Side-chain substitutions in a nanobody designed against a bacterial lipocalin-like protein

The target is a bacterial lipocalin-like domain-containing protein.

Target sequence: MNQASIQGSWTHSFEEDQGDVQVYRPTHSFAFPPARGRDTLEFGEGGELIKQVPGPDDRPRSLRGNWTALGMNRFRLEGTMDAPGQVIEVVEQTTSVLKIRKI

Starting nanobody, numbered sequentially rather than by an antibody scheme: QVQLQESGGGLVQPGGSLRLSCAASGFTFSIYAMYWVRQAPEKGLEWVSVILEFTGSTYYKDSVKGRFTVSRDNAKNTLYLQMNSLKPEDAAQYYCAAIVFRGGIWFNYRGQGTQVTVSS

Predicted structure:
Amino acid sequence: MNQASIQGSWTHSFEEDQGDVQVYRPTHSFAFPPARGRDTLEFGEGGELIKQVPGPDDRPRSLRGNWTALGMNRFRLEGTMDAPGQVIEVVEQTTSVLKIRKI
Amino acid sequence: QVQLQESGGGLVQPGGSLRLSCAASGFTFSIYAMYWVRQAPEKGLEWVSVILEFTGSTYYKDSVKGRFTVSRDNAKNTLYLQMNSLKPEDAAQYYCAAIVFRGGIWFNYRGQGTQVTVSS
Repeated sequence: MNQASIQGSWTHSFEEDQGDVQVYRPTHSFAFPPARGRDTLEFGEGGELIKQVPGPDDRPRSLRGNWTALGMNRFRLEGTMDAPGQVIEVVEQTTSVLKIRKI
Repeated sequence: QVQLQESGGGLVQPGGSLRLSCAASGFTFSIYAMYWVRQAPEKGLEWVSVILEFTGSTYYKDSVKGRFTVSRDNAKNTLYLQMNSLKPEDAAQYYCAAIVFRGGIWFNYRGQGTQVTVSS
């Protein structure tokens, strides 16, 4: 596993969520059914993180922050979450899926 | 509180039909899209169908298109899935779901599910 495989744009596939695991699919290649409320996480080169969240009027809002690799499939996300320094665990990651758990 | 309660599952032979219902309460049903999702043994959850709130437009996963029909009755707060020409690969726990905006957050609600079994 290298850093390049988590980089990119990932959109919430809430239909696939199970328990405390949230499932994301590649924003530009996955055939999402229509939905409101899908958030998008963009893991940028150099540690930039962009989270896009639609509101009730479907107007998107962008939250900008940073992501940091902590090792052991863990990442710290800052500036885009309610909790300062929210840590996520990557449960599964391929070119077609990103499954995460907040810890 | 939001409640979604599925019913109508059962055992059918290949080629048979079932009609699932989902009774919804605790939110304004008519202003949200409603979803059917399913989980087969050894598989993750997958979406099956969605019906939009205002247009009534329907969307289906390719593998069920032409065989399944989603509908809703906003007066009864009820979502339906008519399943025709059932195949063994359609056997799964079927859930209805909604994404509801409450208190500034989109919540993913899913019912307890109803089992569909297809066997010869």

All structures and effects described here come from computational prediction of the interface, not from measurement.

The first variant changes Phe101 to Tyr and Trp106 to Gly, both in the nanobody's CDR3 loop, and is predicted to bind far more weakly than the starting design. Originally, Phe101 rests against target Pro56, while Trp106 covers target Arg36, Gly37 and Gly55 and hydrogen-bonds to the backbone of Pro54. The variant cannot be placed reliably on the target. Loss of the indole ring is the likelier cause, although the substitutions are not separated. The starting design remains the template, the best design so far, from which the next variant is made.

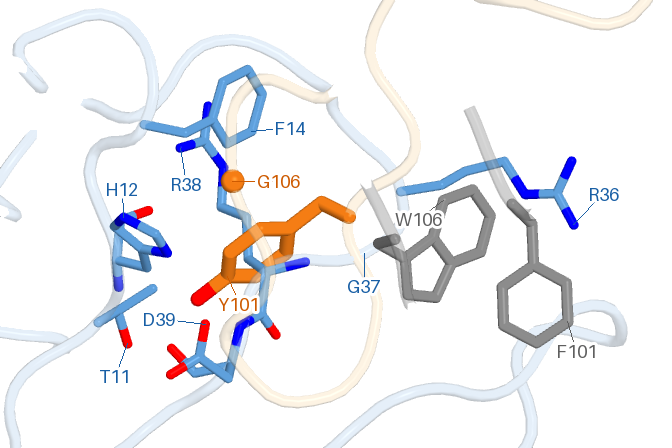
Phe101 to Tyr and Trp106 to Gly, overlaid on the template's pose near target Phe14, Arg36 and Gly37, with old side chains gray, new ones orange and target residues blue. In every panel, a dashed line is a polar contact in that particular model; the text goes by what most predictions agree on, which may be fewer bonds.

Changing Phe101 to Leu alone is predicted to be strongly deleterious. The ring that met target Pro56 is gone, and no dependable binding mode emerges. Since leucine is also hydrophobic, the position probably needs the flat aromatic face that stacks well against proline.

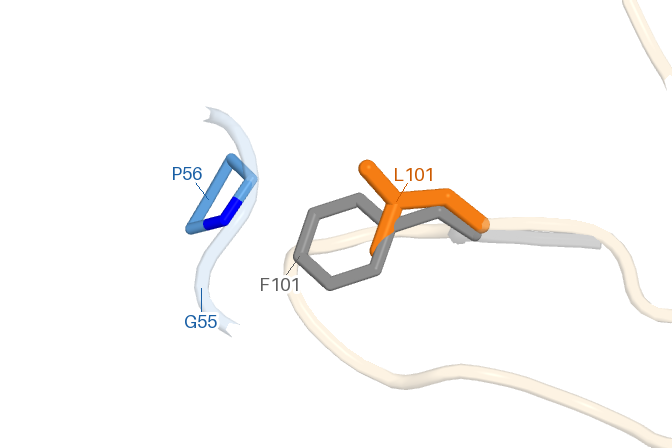
Phe101 to Leu, with target Gly55 and Pro56.

A variant with only Trp106 to Tyr comes out far behind in the prediction. Its placement is uncertain, so no new contacts can be assigned. Aromatic character appears insufficient here: the smaller phenol may be unable to cover target Arg36 and Gly37 while also donating a hydrogen bond to the Pro54 backbone.

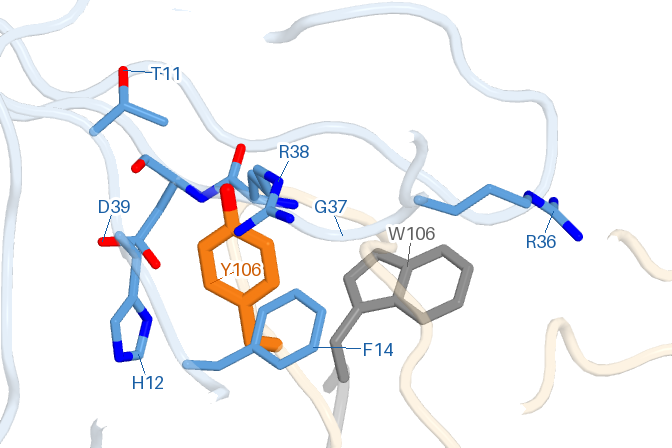
Trp106 to Tyr, overlaid on the template's pose near target Phe14, Arg36 and Gly37.

With Ile99 to Asn and Asn108 to Tyr, both in CDR3, the nanobody is predicted to bind far more tightly. Ile99 simply lay against target Phe14, whereas Asn99 keeps that contact and adds a hydrogen bond to the backbone of target Arg36. Tyr108 gives up the hydrogen bond that Asn108 made to the target's Phe14 backbone, but lies against both Phe14 and Glu15. The gain may come from pairing with a backbone polar group, from broader packing, or from both. This variant becomes the template.

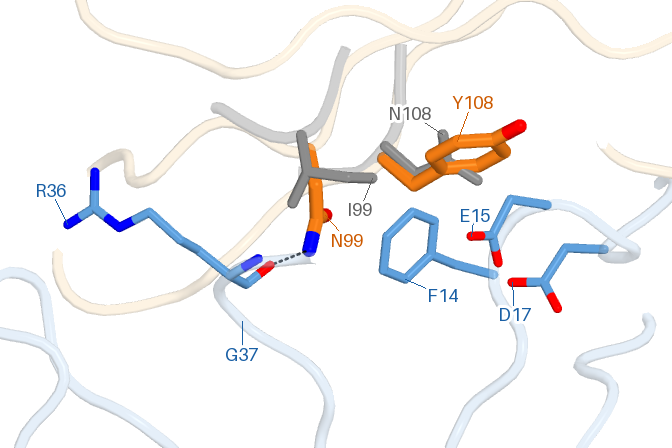
Ile99 to Asn and Asn108 to Tyr, with target Phe14, Glu15 and Arg36.

Combining Tyr59 to Trp in CDR2 with Trp106 to Thr is predicted to be severely damaging. In the template, Tyr59 sits against target Pro34, and Trp106 meets target Arg36, Gly37 and the Pro54 backbone. No credible complex is obtained for the variant. Threonine is probably too short to stand in for the indole, though the larger ring at 59 may also contribute.

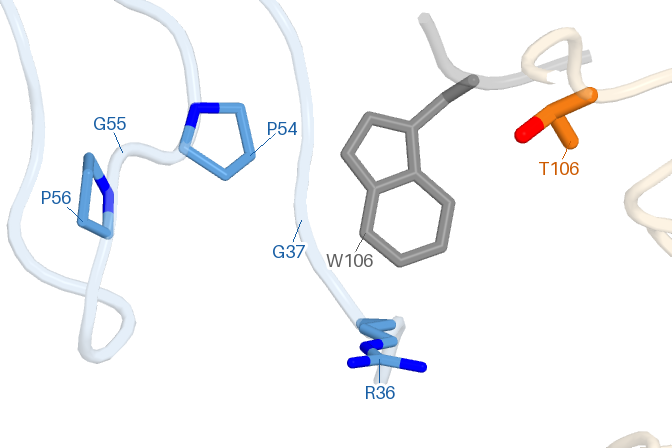
Trp106 to Thr, with target Arg36, Gly37 and Pro54.

Tyr35 to His in CDR1, together with Tyr108 to Lys, falls far behind the template in the prediction. Tyr35 had touched target Phe14 and hydrogen-bonded to the backbone of Pro34, while Tyr108 covered target Phe14 and Glu15. Lysine could in principle pair with that glutamate, but the model finds no settled orientation. Replacing both tyrosines around Phe14 with more polar residues may cost too much packing.

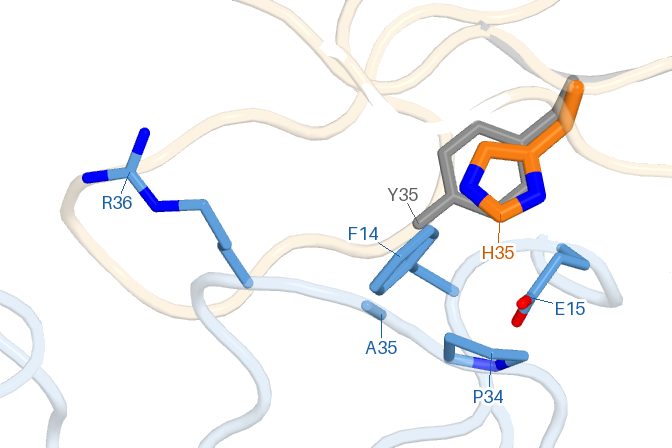
Tyr35 to His, overlaid on the template's pose near target Phe14, Glu15 and Pro34.

Much weaker binding is predicted for Val50 to Tyr in CDR2 combined with Asn99 to Thr. The template's Val50 lies against target Pro33, where a tyrosine may be too bulky, and threonine may not reach the target Arg36 backbone as Asn99 does. The modelled complex is too uncertain to distinguish these explanations.

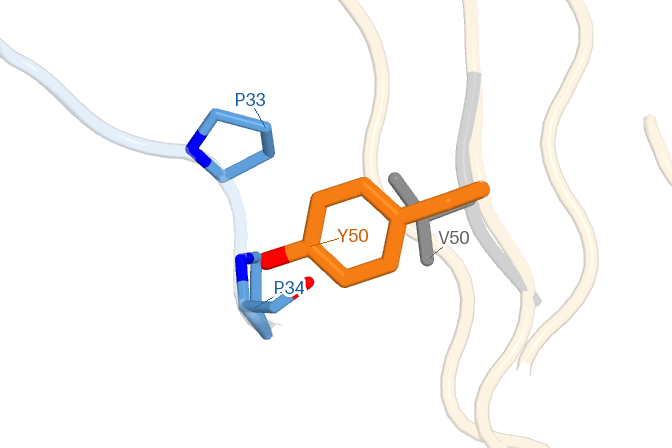
Val50 to Tyr, overlaid on the template's pose near target Pro33 and Pro34.

The next variant, Trp106 to Leu with Tyr108 to Leu, is predicted to be highly deleterious. It removes the rings that cover target Arg36 and Gly37 and target Phe14 and Glu15, respectively, and it does not dock convincingly. Leucine offers neither a broad flat surface nor a side-chain donor for the target's Pro54 backbone, which plausibly explains the loss.

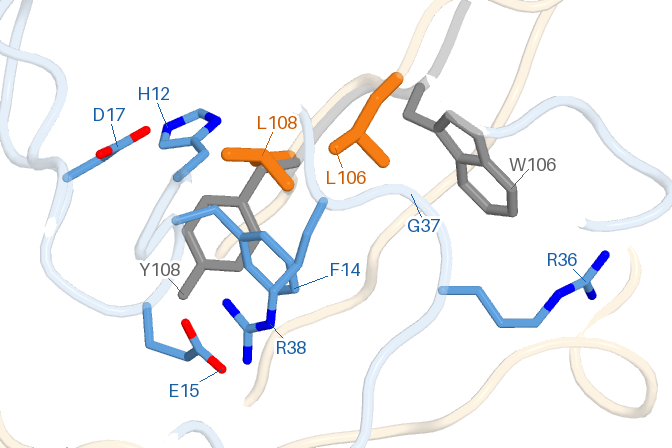
Trp106 to Leu and Tyr108 to Leu, overlaid on the template's pose near target Phe14, Glu15, Arg36 and Gly37.

Phe101 to Tyr, paired with Ile105 to Glu in CDR3, is predicted to be beneficial. Phe101 touched target Gly55 and Pro56 in the template, and Tyr101 retains the Pro56 contact. Neither isoleucine nor glutamate at 105 makes a persistent contact with the target, so the contacts do not explain the gain. The acceptance of tyrosine does suggest that losing Trp106 was the first variant's main defect. Both substitutions are carried into the template.

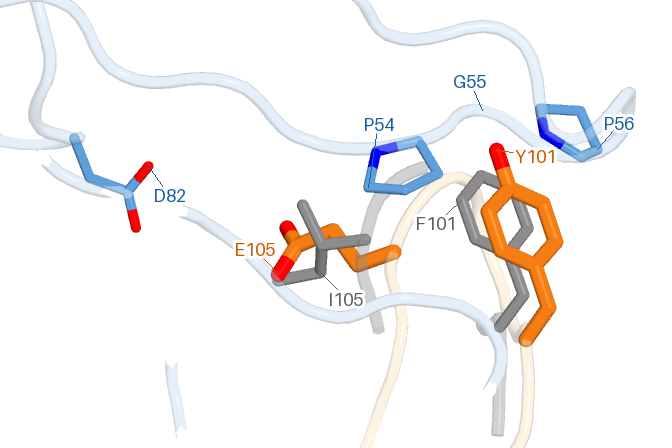
Phe101 to Tyr and Ile105 to Glu, with target Gly55, Pro56 and Asp82.

On its own, Tyr35 to Val comes out ahead in the prediction. The tyrosine's contact with target Phe14 and its hydrogen bond to the Pro34 backbone both disappear, and valine only grazes target Glu15. These changes offer no direct reason for an improvement, although a smaller residue might let its neighbors settle more comfortably. A modelled hydrogen bond is evidently not always worth keeping. Val35 joins the template.

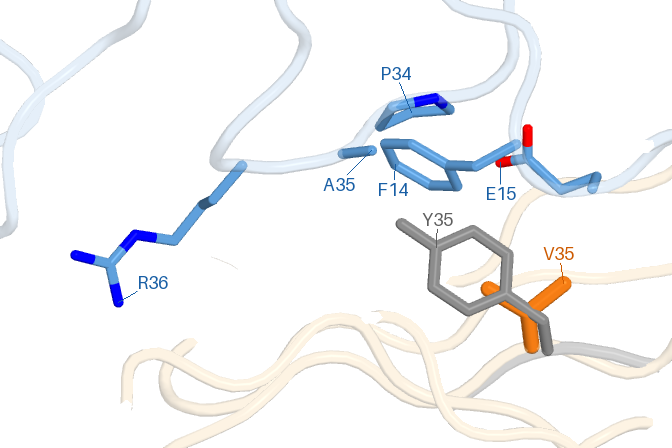
Tyr35 to Val, with target Phe14, Glu15 and Pro34.

A variant carrying Glu53 to Gly in CDR2 and Tyr108 to Asn is predicted to bind more weakly. Glu53, which formed a salt bridge with target Arg36 in the starting design, only brushes it in this template, and glycine makes no lasting contact. Asn108 still meets target Phe14 but no longer Glu15. Reduced packing at 108 is a reasonable explanation, though the lost charge or added flexibility at 53 could also matter.

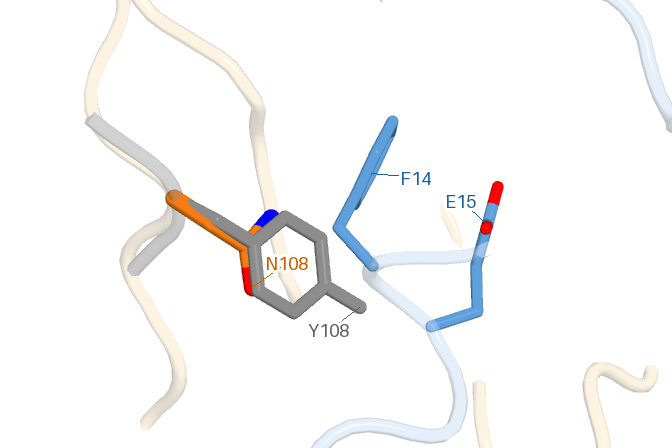
Tyr108 to Asn, with target Phe14 and Glu15.

Val50 to Ile with Trp106 to Leu is predicted to be very damaging. Val50 now makes only glancing contact with target Pro33 and Pro34, whereas Trp106 still lies over target Arg36 and Gly37 and bonds to the Pro54 backbone. The variant has no well-defined position on the target. Given the earlier results at 106, removing the indole probably matters more than adding a carbon at 50.

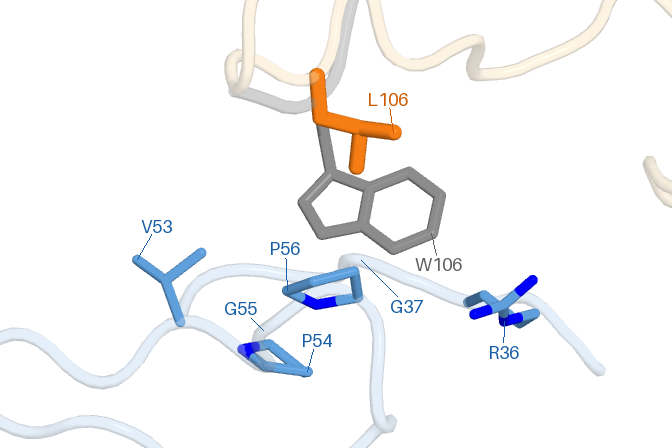
Trp106 to Leu, overlaid on the template's pose near target Arg36, Gly37 and Pro54.

The prediction puts Val50 to Met with Glu53 to Trp far behind the template. The original residues touch the target only lightly, Val50 at Pro33 and Pro34 and Glu53 at Arg36, yet the variant yields no trustworthy complex. Light contact need not imply spare room, and one or both of the larger side chains may crowd the interface or distort CDR2.

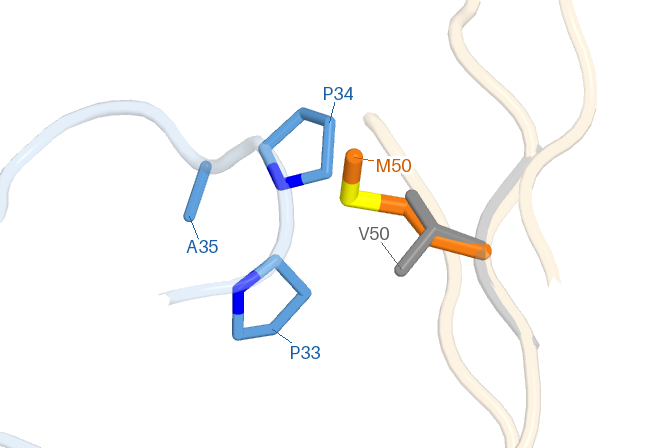
Val50 to Met, overlaid on the template's pose near target Pro33, Pro34 and Ala35.

Substituting Asn99 to Ser and Tyr108 to His is predicted to be deleterious. Ser99 scarcely reaches target Phe14 and Arg36, and the hydrogen bond to the Arg36 backbone is lost. His108 stays on target Phe14 but meets Gly37 in place of Glu15. Serine seems too short for the role of asparagine, although the smaller ring at 108 may share responsibility.

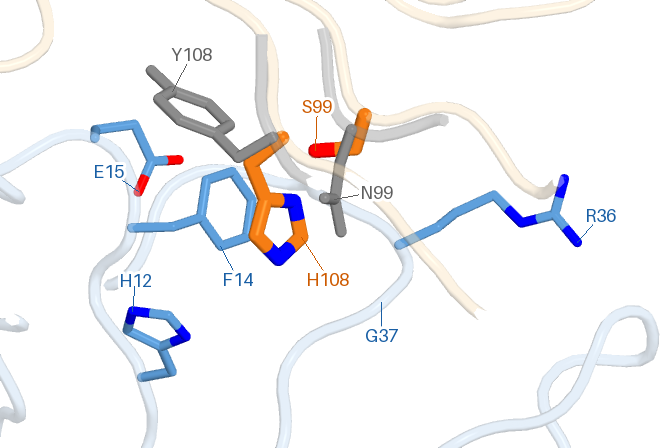
Asn99 to Ser and Tyr108 to His, with target Phe14, Glu15, Arg36 and Gly37.

With Asn99 to Tyr and Tyr101 to Ser, binding is predicted to be much weaker. Tyr99 contacts target Phe14 and Gly37 and hydrogen-bonds to the backbone of Gly37 instead of Arg36, while Ser101 loses hold of target Pro56. Elsewhere, the nanobody's Val50 gains packing against target Pro33, but Trp106 loses its hydrogen bond to target Pro54. This suggests that CDR3 shifts, through added bulk at 99, lost support at 101, or both.

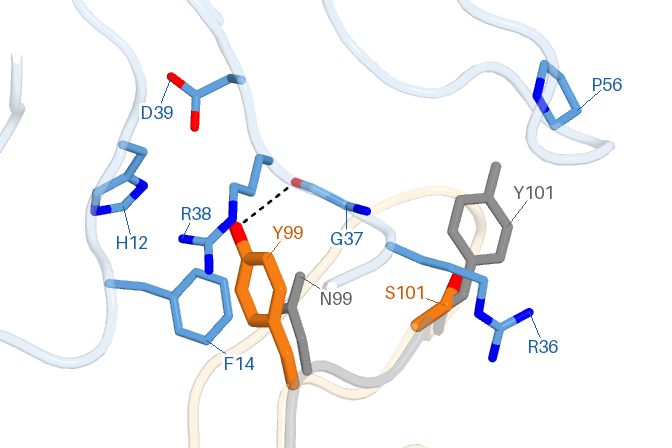
Asn99 to Tyr and Tyr101 to Ser, with target Phe14, Arg36, Gly37 and Pro56.

The single substitution Asn99 to His is predicted to be essentially neutral. Histidine preserves the contact with target Phe14 and the hydrogen bond to the Arg36 backbone, and also touches Gly37. A ring nitrogen can apparently do the work of the asparagine amide. With no clear gain, the template keeps Asn99.

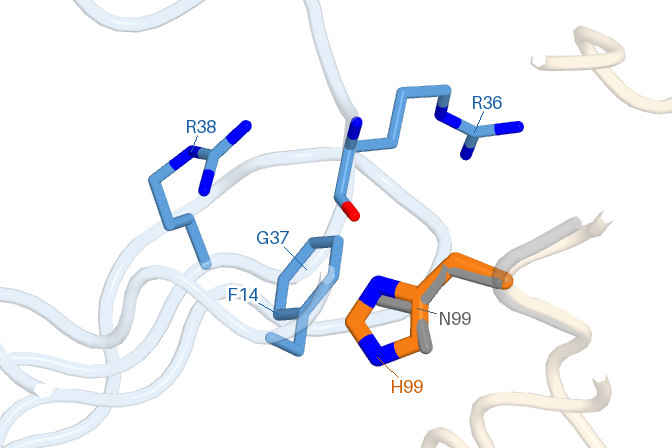
Asn99 to His, with target Phe14, Arg36 and Gly37.

Changing Asn99 to Leu is predicted to be strongly damaging. Leucine lies against target Phe14 and Gly37, as histidine does, but its side chain cannot hydrogen-bond to the Arg36 backbone. The nanobody's Tyr108 also loses contact with target Glu15, and a regained salt bridge between Glu53 and target Arg36 does not compensate. Because leucine and asparagine are similar in shape, the comparison points to the backbone hydrogen bond as the important feature at 99.

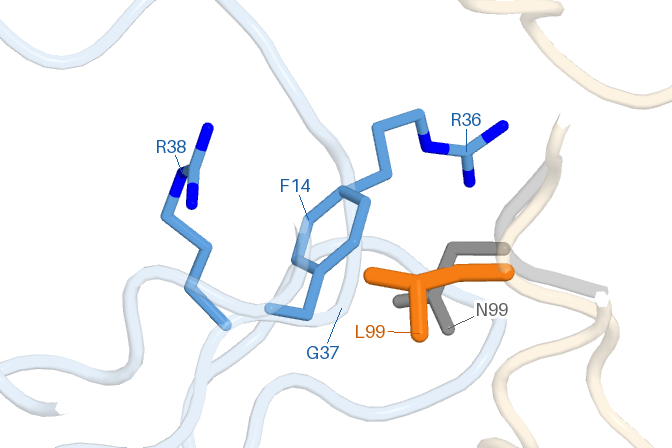
Asn99 to Leu, with target Phe14, Arg36 and Gly37.

The best design overall carries Tyr35 to Val, Ile99 to Asn, Phe101 to Tyr, Ile105 to Glu and Asn108 to Tyr. It is predicted to bind far more tightly than the starting design, and its interface is modelled with confidence.

Final nanobody sequence: QVQLQESGGGLVQPGGSLRLSCAASGFTFSIYAMVWVRQAPEKGLEWVSVILEFTGSTYYKDSVKGRFTVSRDNAKNTLYLQMNSLKPEDAAQYYCAANVYRGGEWFYYRGQGTQVTVSS

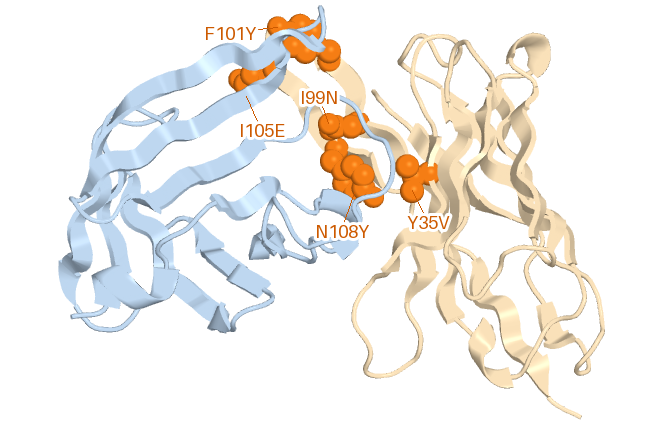
The whole final complex, with the target pale blue, the nanobody pale orange and side chains that differ from the start as orange spheres.

Against this target, the predictions favor a CDR3 that combines aromatic packing with hydrogen bonds to the target's backbone. Tryptophan at 106 covers target Arg36 and Gly37 and bonds to Pro54, and every variant lacking it falls far behind. Position 99 is best served by asparagine or histidine, which touch target Phe14 while bonding to Arg36. An aromatic ring is preferred at 101, against target Pro56, and tyrosine at 108, across target Phe14 and Glu15, although 108 is never varied alone.

Around this core, the nanobody's Tyr59 meets target Pro34, and its framework residues Val37, Gln39, Leu45, Trp47 and Arg110 engage the target from Glu15 to Gln18, with Trp47 also reaching Pro33. These framework positions are untested. Valine is favored over tyrosine at nanobody position 35, while Glu105 has no isolated benefit and sits near the like charge of target Asp82. The predictions disfavor leucine at 99 or 101, any of the tested replacements for Trp106 and, on the weaker evidence of paired substitutions, larger side chains at 50 and 53.